User: What surface does this nanobody cover on its target, 8-oxo-dGTP diphosphatase from Rhodothalassium salexigens?

Target: MTARVATAIQQSLSEPDPQPVVLSLVERMAANGPQILLVQRRDRSEGLAWVFPGGKVEPGETLADASAREVREEAGVTCRPLVQIKVRTHPRTGRRVTYWRCDWQTGDPHPAEPDKMTAARWMTPDEALDCLGPDVDPDVRRHLERLGTAG

Starting nanobody: QVQLVETGGGLVQAGGSLRLSCVASGGNLDNYIMGWFRQAPGKERDFVAGIDWDDGRTYYQDSVKGRFTISRDNAKNTVYLQMNSLKPEDTAVYYCKAEDLRSVSPTGEASVWGRGTLVTVSS

Backbone model:
């Protein structure tokens, strides 16, 4: 085995794929219609941005389990992961970004990691689209639009 | 909002070296990819190098592998680009970018850009 071949093999084996990212679309049906959970991150100090709960998948963790864990950690709620809505690949890092639809089970949203979050709130689909902005993933936008027009 | 300030640009001869710095302020960078992009006149911005703020994993455009090194200093909220063996084709305005991996946008990312710093490589 030449040094060049051994180096290539070693680099491939020692550079695992980057951790996937999960984003959780936590939904519930309230008396006034469907709602979705957003969190407000502290790292966007000016005008603080509203986003889905989410983050990197931990070693040994399934995508579904990661989606539920992030929601508990960031917003203090328990949800049941149901189905993957979308997967995309980050163009420069190769990192997989996954969007999971989850049903709310229990707990009231609050900033459960107060050093990272300033708020966690239920929003109507229209409120969520306004907060997420015009550049939201087209499949995610379509999902929220369908949720808002159910009935 | 995270704000980015680049420094370290200038005029350098081909074969020389230059180190760019990007200081981030106004936010937490957990789950961010910090990166350098460059734009030559009349061209679009091209990716140069990136670094995952959390785990330090690095990414490079093929044309700069082995010549450029991206690094970070978490305590100073600073990202560096060490540029060695510079060529005239490396001449460009270099921009620092902060990209939140949790962004809901697949293409029009909720990214923050610095103002840029000019690097001119003369032969």
């Amino acid at each position: 085995m030449t040094a060049r071949v051994a180096t290539a093999i070693q680099q491939s084996l020692s550079e695992p794929d980057p951790q996937p990212v999960v984003l959780s679309l936590v939904e519930r049906m309230a008396a006034n219609g469907p709602q979705i959970l957003l969190v407000q991150r502290r790292d966007r100090s000016e005008g603080l941005a509203w986003v889905f709960p989410g983050g990197k998948v931990e070693p040994g963790e399934t995508l579904a389990d990661a989606s539920a864990r992030e929601v508990r950690e960031e917003a203090g709620v328990t949800c049941r992961p149901l189905v993957q809505i979308k997967v995309r690949t980050h163009p420069r890092t190769g990192r997989r970004v996954t969007y999971w639809r989850c049903d709310w089970q229990t707990g009231d949203p609050h900033p459960a990691e107060p050093d990272k979050m300033t708020a966690a709130r239920w929003m109507t689909p229209d409120e969520a689209l306004d907060c997420l902005g015009p550049d939201v993933d087209p499949d995610v936008r379509r999902h929220l639009e369908r949720l808002g027009t159910a009935g | 909002q995270v704000q980015l300030v680049e420094t370290g640009g200038g005029l350098v001869q081909a074969g020389g070296s230059l180190r760019l710095s990007c200081v981030a302020s106004g936010g937490n960078l957990d789950n961010y990819i910090m990166g350098w992009f460059r734009q030559a006149p009349g061209k679009e911005r091209d990716f140069v190098a990136g670094i995952d703020w959390d785990d330090g994993r690095t990414y490079y455009q093929d044309s700069v592998k082995g010549r450029f090194t991206i690094s970070r200093d978490n305590a100073k909220n600073t990202v560096y680009l060490q540029m060695n063996s510079l060529k005239p084709e490396d001449t460009a305005v270099y921009y620092c970018k902060a990209e939140d991996l949790r962004s809901v946008s697949p293409t029009g990312e909720a990214s923050v850009w610095g103002r840029g710093t000019l690097v001119t490589v003369s032969s």

Expert: It covers strands and loops rich in positive charge, including target R41, K56, R92 and R95. Its CDR3 loop reaches in toward the hydrophobic target residues L23, F52 and V136, while CDR2 lies by K56 and T93. Numbering is sequential along each chain, with no antibody scheme. All structures and binding effects here are computed, and however believable, none is measured.

User: What do the binder mutations E109L and S111G do in CDR3?

Expert: The mutant is expected to be a stronger binder and becomes the running best. Neither old residue has a lasting target contact, and L109 only brushes target R92. Nearby, the binder's T107 backbone gains a hydrogen bond to R92, and binder K97 no longer sits close to that like charge. Although binder D100 loses its salt bridge to target R44, the loop may settle better overall.

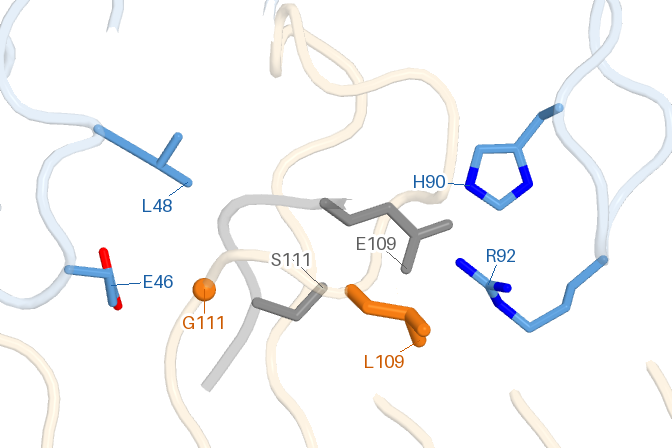
E109L and S111G near target E46, H90 and R92, with old side chains gray, new ones orange and target residues blue. These views use one predicted model apiece and draw its polar contacts as dashes; the text follows the consensus of the predictions, so the two can differ.

User: On that background, what about R102Q and A110S, also in CDR3?

Expert: The predicted effect is positive, so both carry forward. Binder R102 lies against target L23 and G54, uncomfortably near the positive R41. Neutral Q102 keeps the L23 and G54 contacts and hydrogen-bonds to target R41, E74 and the backbone of F52 and G54. An amide, which both donates and accepts hydrogen bonds, seems well suited to this mixed pocket. S110 only grazes target D135, so Q102 is the likelier cause, though it is not tested alone.

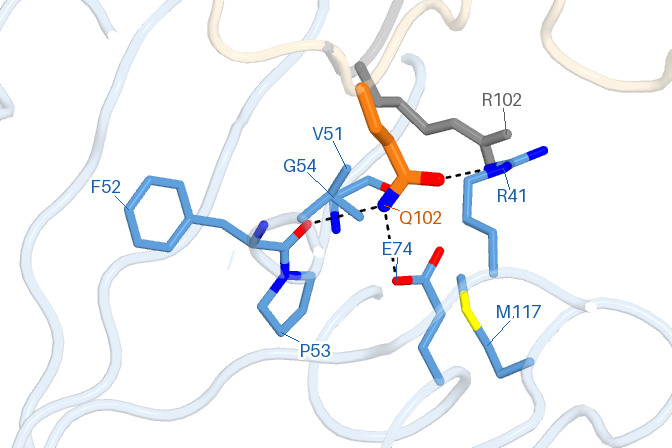
R102Q among target R41, F52, G54 and E74.

User: And Y59V in CDR2 with G108L in CDR3?

Expert: That brings a large predicted loss. Binder Y59 rests on target T93; valine touches T93 and R92, while L108, like the glycine, hardly reaches R92. Binder V104 loses its backbone hydrogen bond to target Y99, and T107 loses its own to R92. Either the missing ring or the lost glycine flexibility could be responsible.

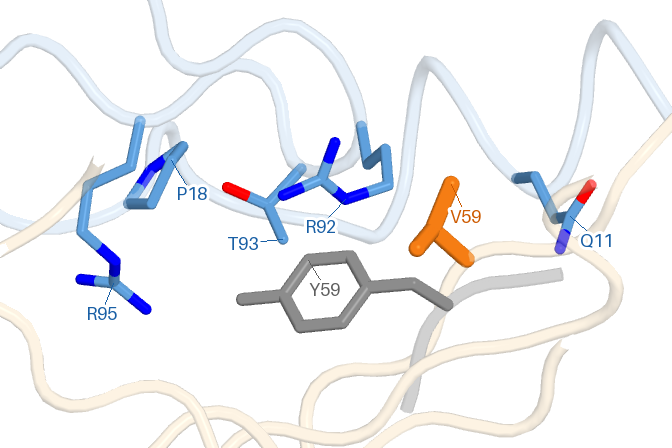
Y59V beside target R92 and T93.

User: How does D54E in CDR2 fare with S110G in CDR3?

Expert: The prediction is essentially unchanged, and the running best stays. The longer E54 keeps the salt bridge to target K56, while G110 gives up only a faint contact with target D135. Either acid seems able to serve the lysine.

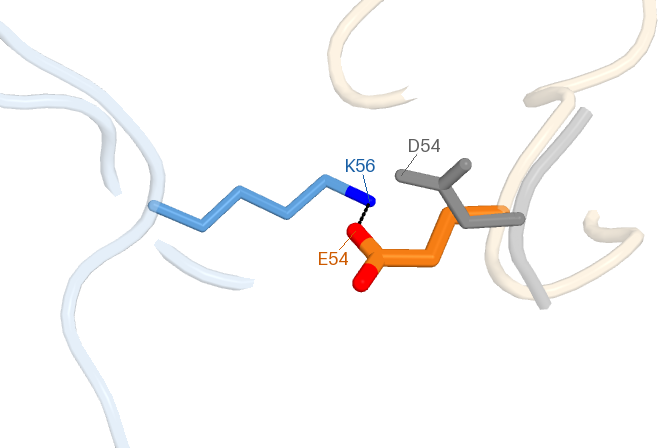
D54E with target K56.

User: What about Y59F with the CDR3 mutation S103A?

Expert: The pair is computed to be strongly unfavorable. F59 still rests on target T93, but A103 lacks the backbone hydrogen bond that S103 makes to target R88. Binder V104 takes over that bond and loses target F52, Y99 and L132, suggesting that CDR3 slips. Either missing hydroxyl could matter.

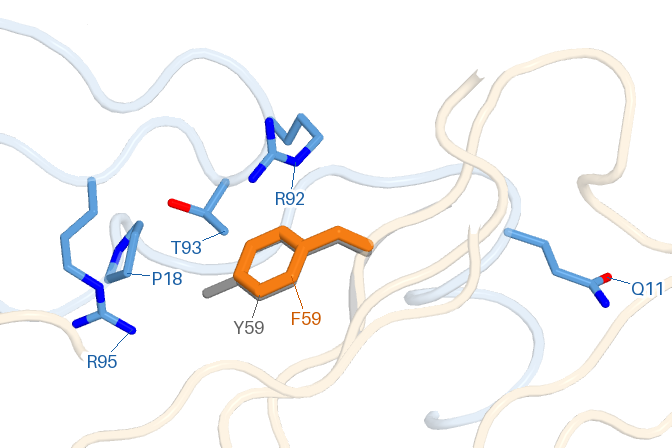
Y59F near target T93 and R95.

User: What happens with Q102F and S103P?

Expert: A much weaker binder is expected, in a shifted pose. F102 contacts target V21, L23, G54 and G55 but loses all the glutamine's hydrogen bonds. P103 loses the bond to target R88 and merely skims L23. The ring cannot satisfy the pocket's polar groups, and proline may distort the loop.

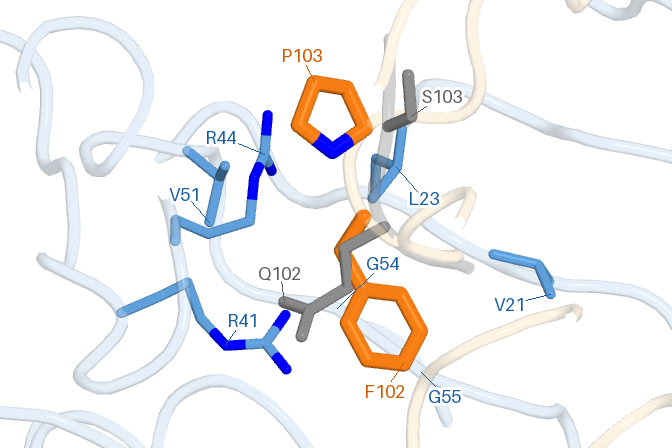
Q102F and S103P near target V21, L23, R41 and G54.

User: And Y59M with D100E in CDR3?

Expert: The predicted effect is strongly negative. M59 keeps the contact with target T93, and E100 extends the aspartate's salt bridging from target R41 to R44 as well. Those contacts do not explain the result. Elsewhere, binder K97 returns near target R92, and binder D30 and V104 lose backbone hydrogen bonds, which may outweigh the added bridge.

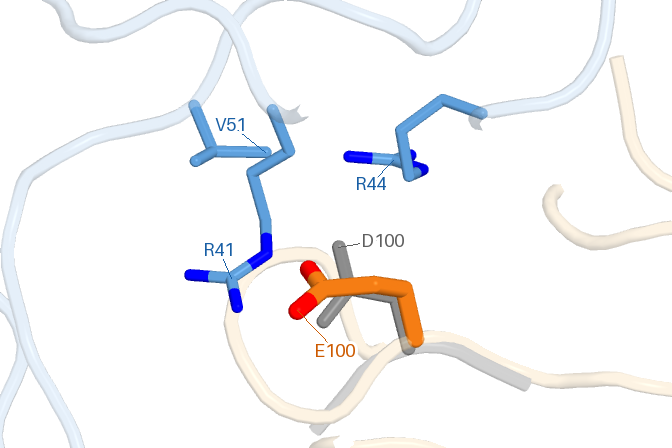
D100E with target R41 and R44.

User: What if Q102F is paired with S110T?

Expert: This mutant also shows a large predicted loss. T110 sits more firmly against target D135, but F102 again trades hydrogen bonds for nonpolar contact, and binder D100 swaps its bridge with target R41 for one with R44. Since both phenylalanine mutants suffer, the pocket probably needs polar partners.

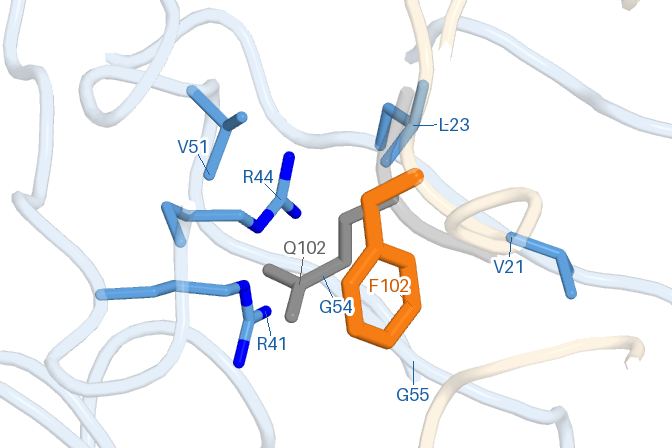
Q102F among target V21, L23, R41 and G54.

User: How about P106W and T107L in CDR3?

Expert: They are computed to be highly unfavorable. P106 lies against target D137, whereas tryptophan leans on target R88. L107 loses the backbone hydrogen bond to target R92 and only grazes D135. Bulkier side chains and the loss of proline's rigidity may reshape this turn.

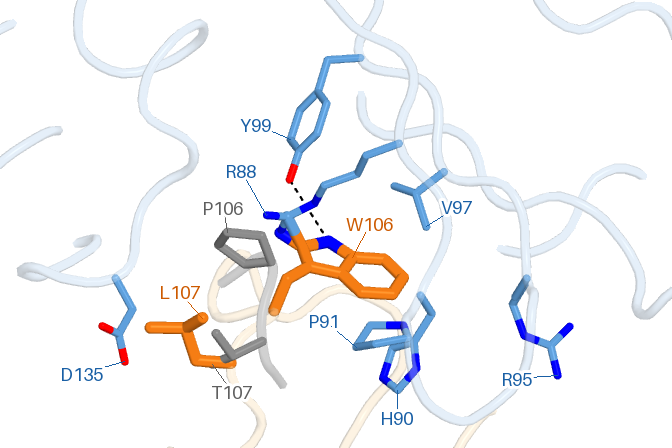
P106W and T107L near target R88, H90 and D135.

User: What about R57S in CDR2 with the reversal Q102R?

Expert: The mutant is expected to be a far weaker binder. R57 bridges to target E15, hydrogen-bonds to the P16 backbone and lies against P18; serine loses all of that. R102 gains a salt bridge to target E74 but gives up the glutamine's hydrogen bonds and again crowds the positive R41. Both mutations plausibly cost something.

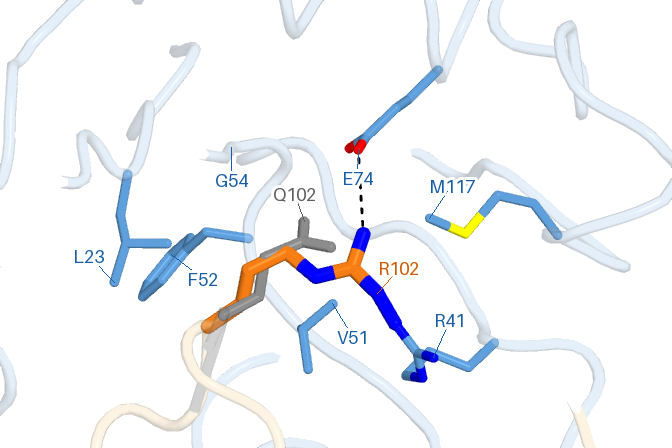
Q102R near target R41, F52 and E74.

User: And G26S in CDR1 with D100N?

Expert: The predicted effect is about neutral, so neither is kept. S26 loses the glycine's backbone hydrogen bond to target R44. N100 stays against target R41 without the salt bridge, which suggests that this charge pairing is dispensable.

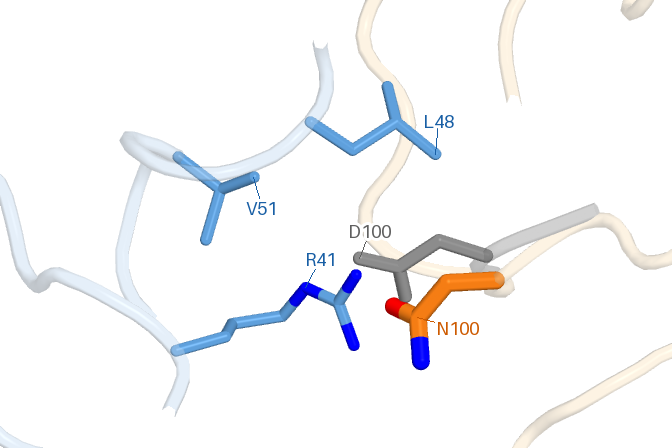
D100N beside target R41 and V51.

User: What does Y59M do alongside T107S?

Expert: A large loss is predicted. M59 again touches target T93, while S107 loses the backbone hydrogen bond to target R92, and binder K97 approaches that arginine. Threonine's branched side chain may help position the backbone, but methionine is equally suspect, as both mutants carrying it fare poorly.

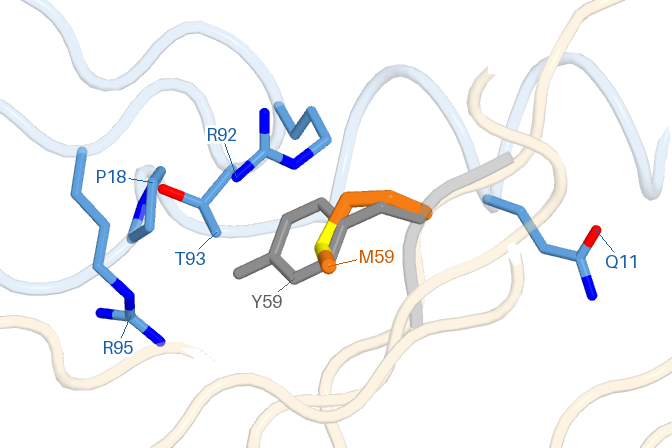
Y59M near target R92 and T93.

User: How do D55T in CDR2 and S105P in CDR3 fare?

Expert: The combination is computed to be very unfavorable. T55 gives up the salt bridge to target K56. P105 presses on target R88, D135 and V136, more closely than serine does, but neighboring binder V104 loses target F52 and Y99. The missing charge and a stiffened loop are both possible causes.

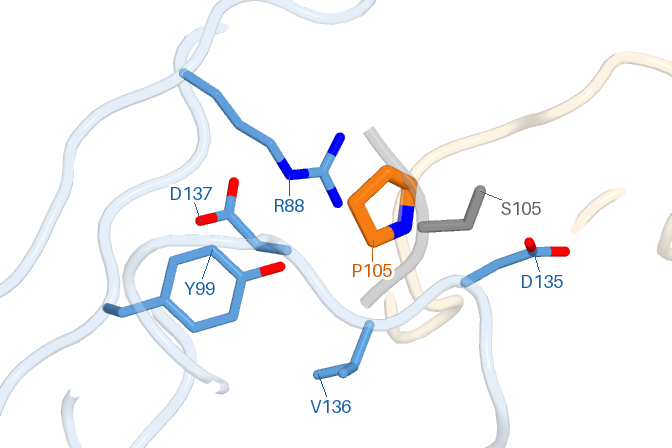
S105P near target R88, D135 and V136.

User: What about D55A and Y59D, both in CDR2?

Expert: Their predicted effect is sharply negative. A55 trades the bridge to target K56 for contact with P18, and D59 leaves target T93 for R92. Binder D52 also loses its K56 bridge, and framework F37 loses R92. Moving an acid along CDR2 seems to unsettle both patches.

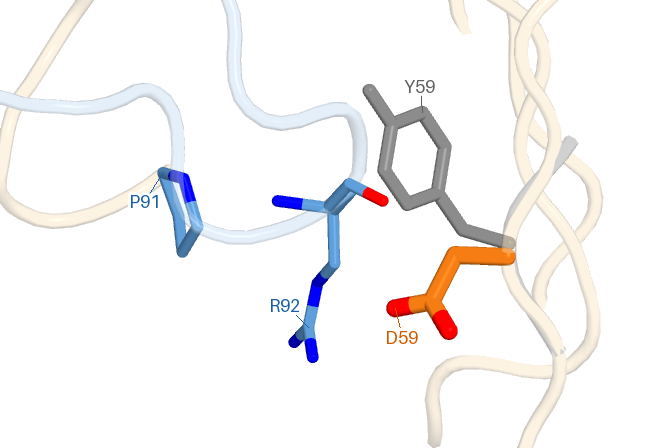
Y59D near target P91 and R92, with the old binder laid onto the new pose.

User: And R57A with L101F in CDR3?

Expert: A much weaker binder is expected. A57 loses the arginine's hold on target E15, P16 and P18. F101 keeps target K56 but exchanges R95 for V21, and binder Q102 loses contact with target V51. The ring may displace its neighbors, although both mutants lacking R57 do badly, which points to that loss too.

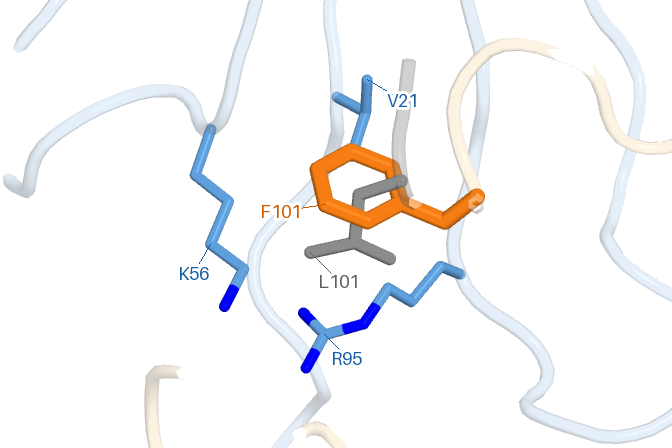
L101F among target V21, K56 and R95.

User: What happens with N31S in CDR1 and V104T in CDR3?

Expert: There is a predicted gain, making this the running best. N31 hardly touches target R41, whereas S31 hydrogen-bonds to it as binder D30's backbone lets go. T104, shaped much like valine, keeps target F52 and V136 and the backbone pairing with D137. It loses L132 and the Y99 hydrogen bond, so that bond is apparently not essential. The serine's new bond may explain the gain, but the mutations are not separated.

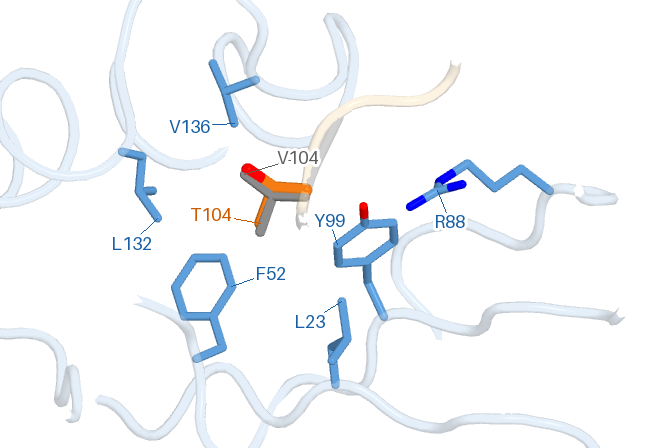
V104T among target F52, Y99, L132 and V136.

User: From there, what about S103A and L109V?

Expert: The predicted effect is strongly negative. A103 keeps the backbone hydrogen bond to target R88, and V109 loses only a glancing contact with R92, so the direct contacts explain little. However, binder Q102 loses target V51 and its bond to the F52 backbone, and binder K97 nears target R92 again. Both mutations may disturb the shape of CDR3.

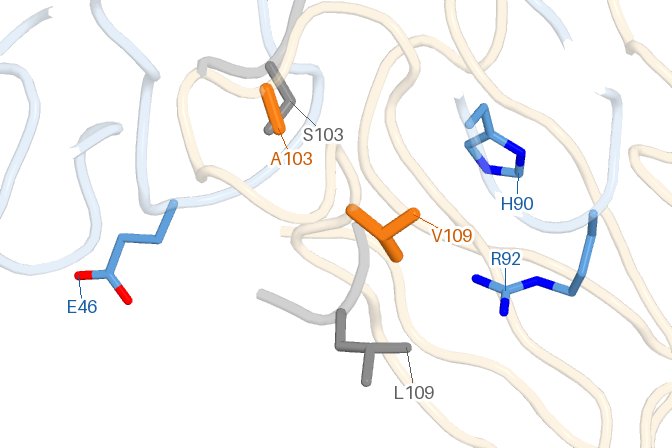
S103A and L109V near target E46, H90 and R92.

User: Which design is best overall, and what does this target want?

Expert: The best carries N31S, R102Q, V104T, E109L, A110S and S111G. It is expected to be a far stronger binder than the start, with a confidently modelled interface.

Its sequence is: QVQLVETGGGLVQAGGSLRLSCVASGGNLDSYIMGWFRQAPGKERDFVAGIDWDDGRTYYQDSVKGRFTISRDNAKNTVYLQMNSLKPEDTAVYYCKAEDLQSTSPTGLSGVWGRGTLVTVSS

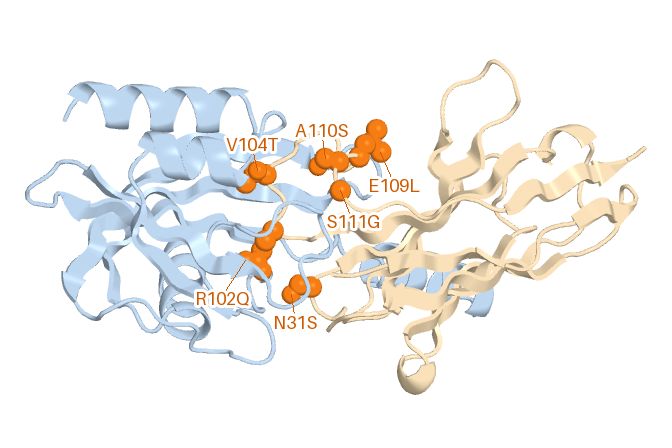
The final complex, with the target pale blue, the binder pale orange and side chains that differ from the start as orange spheres.

Because the mutations come in pairs, preferences at single positions are inferences. The predictions favor a neutral amide at binder position 102, bonding to target R41, E74 and the F52 and G54 backbone. Around it they favor leucine at 101, serine at 103, a small branched residue at 104 against target F52 and V136, and P106 and T107 retained in the turn.

Outside CDR3, they favor a small polar residue at binder 31 for target R41, acids at 52, 54 and 55 facing target K56, arginine at 57 and tyrosine at 59. Target R92 is met by binder F37, F47, E99 and the T107 backbone. Modest changes at binder 54 and 110, or asparagine at 100, appear tolerated.

The predictions disfavor added bulk or new prolines in CDR3, stripping charges from CDR2, and positive binder side chains close to target R41 or R92.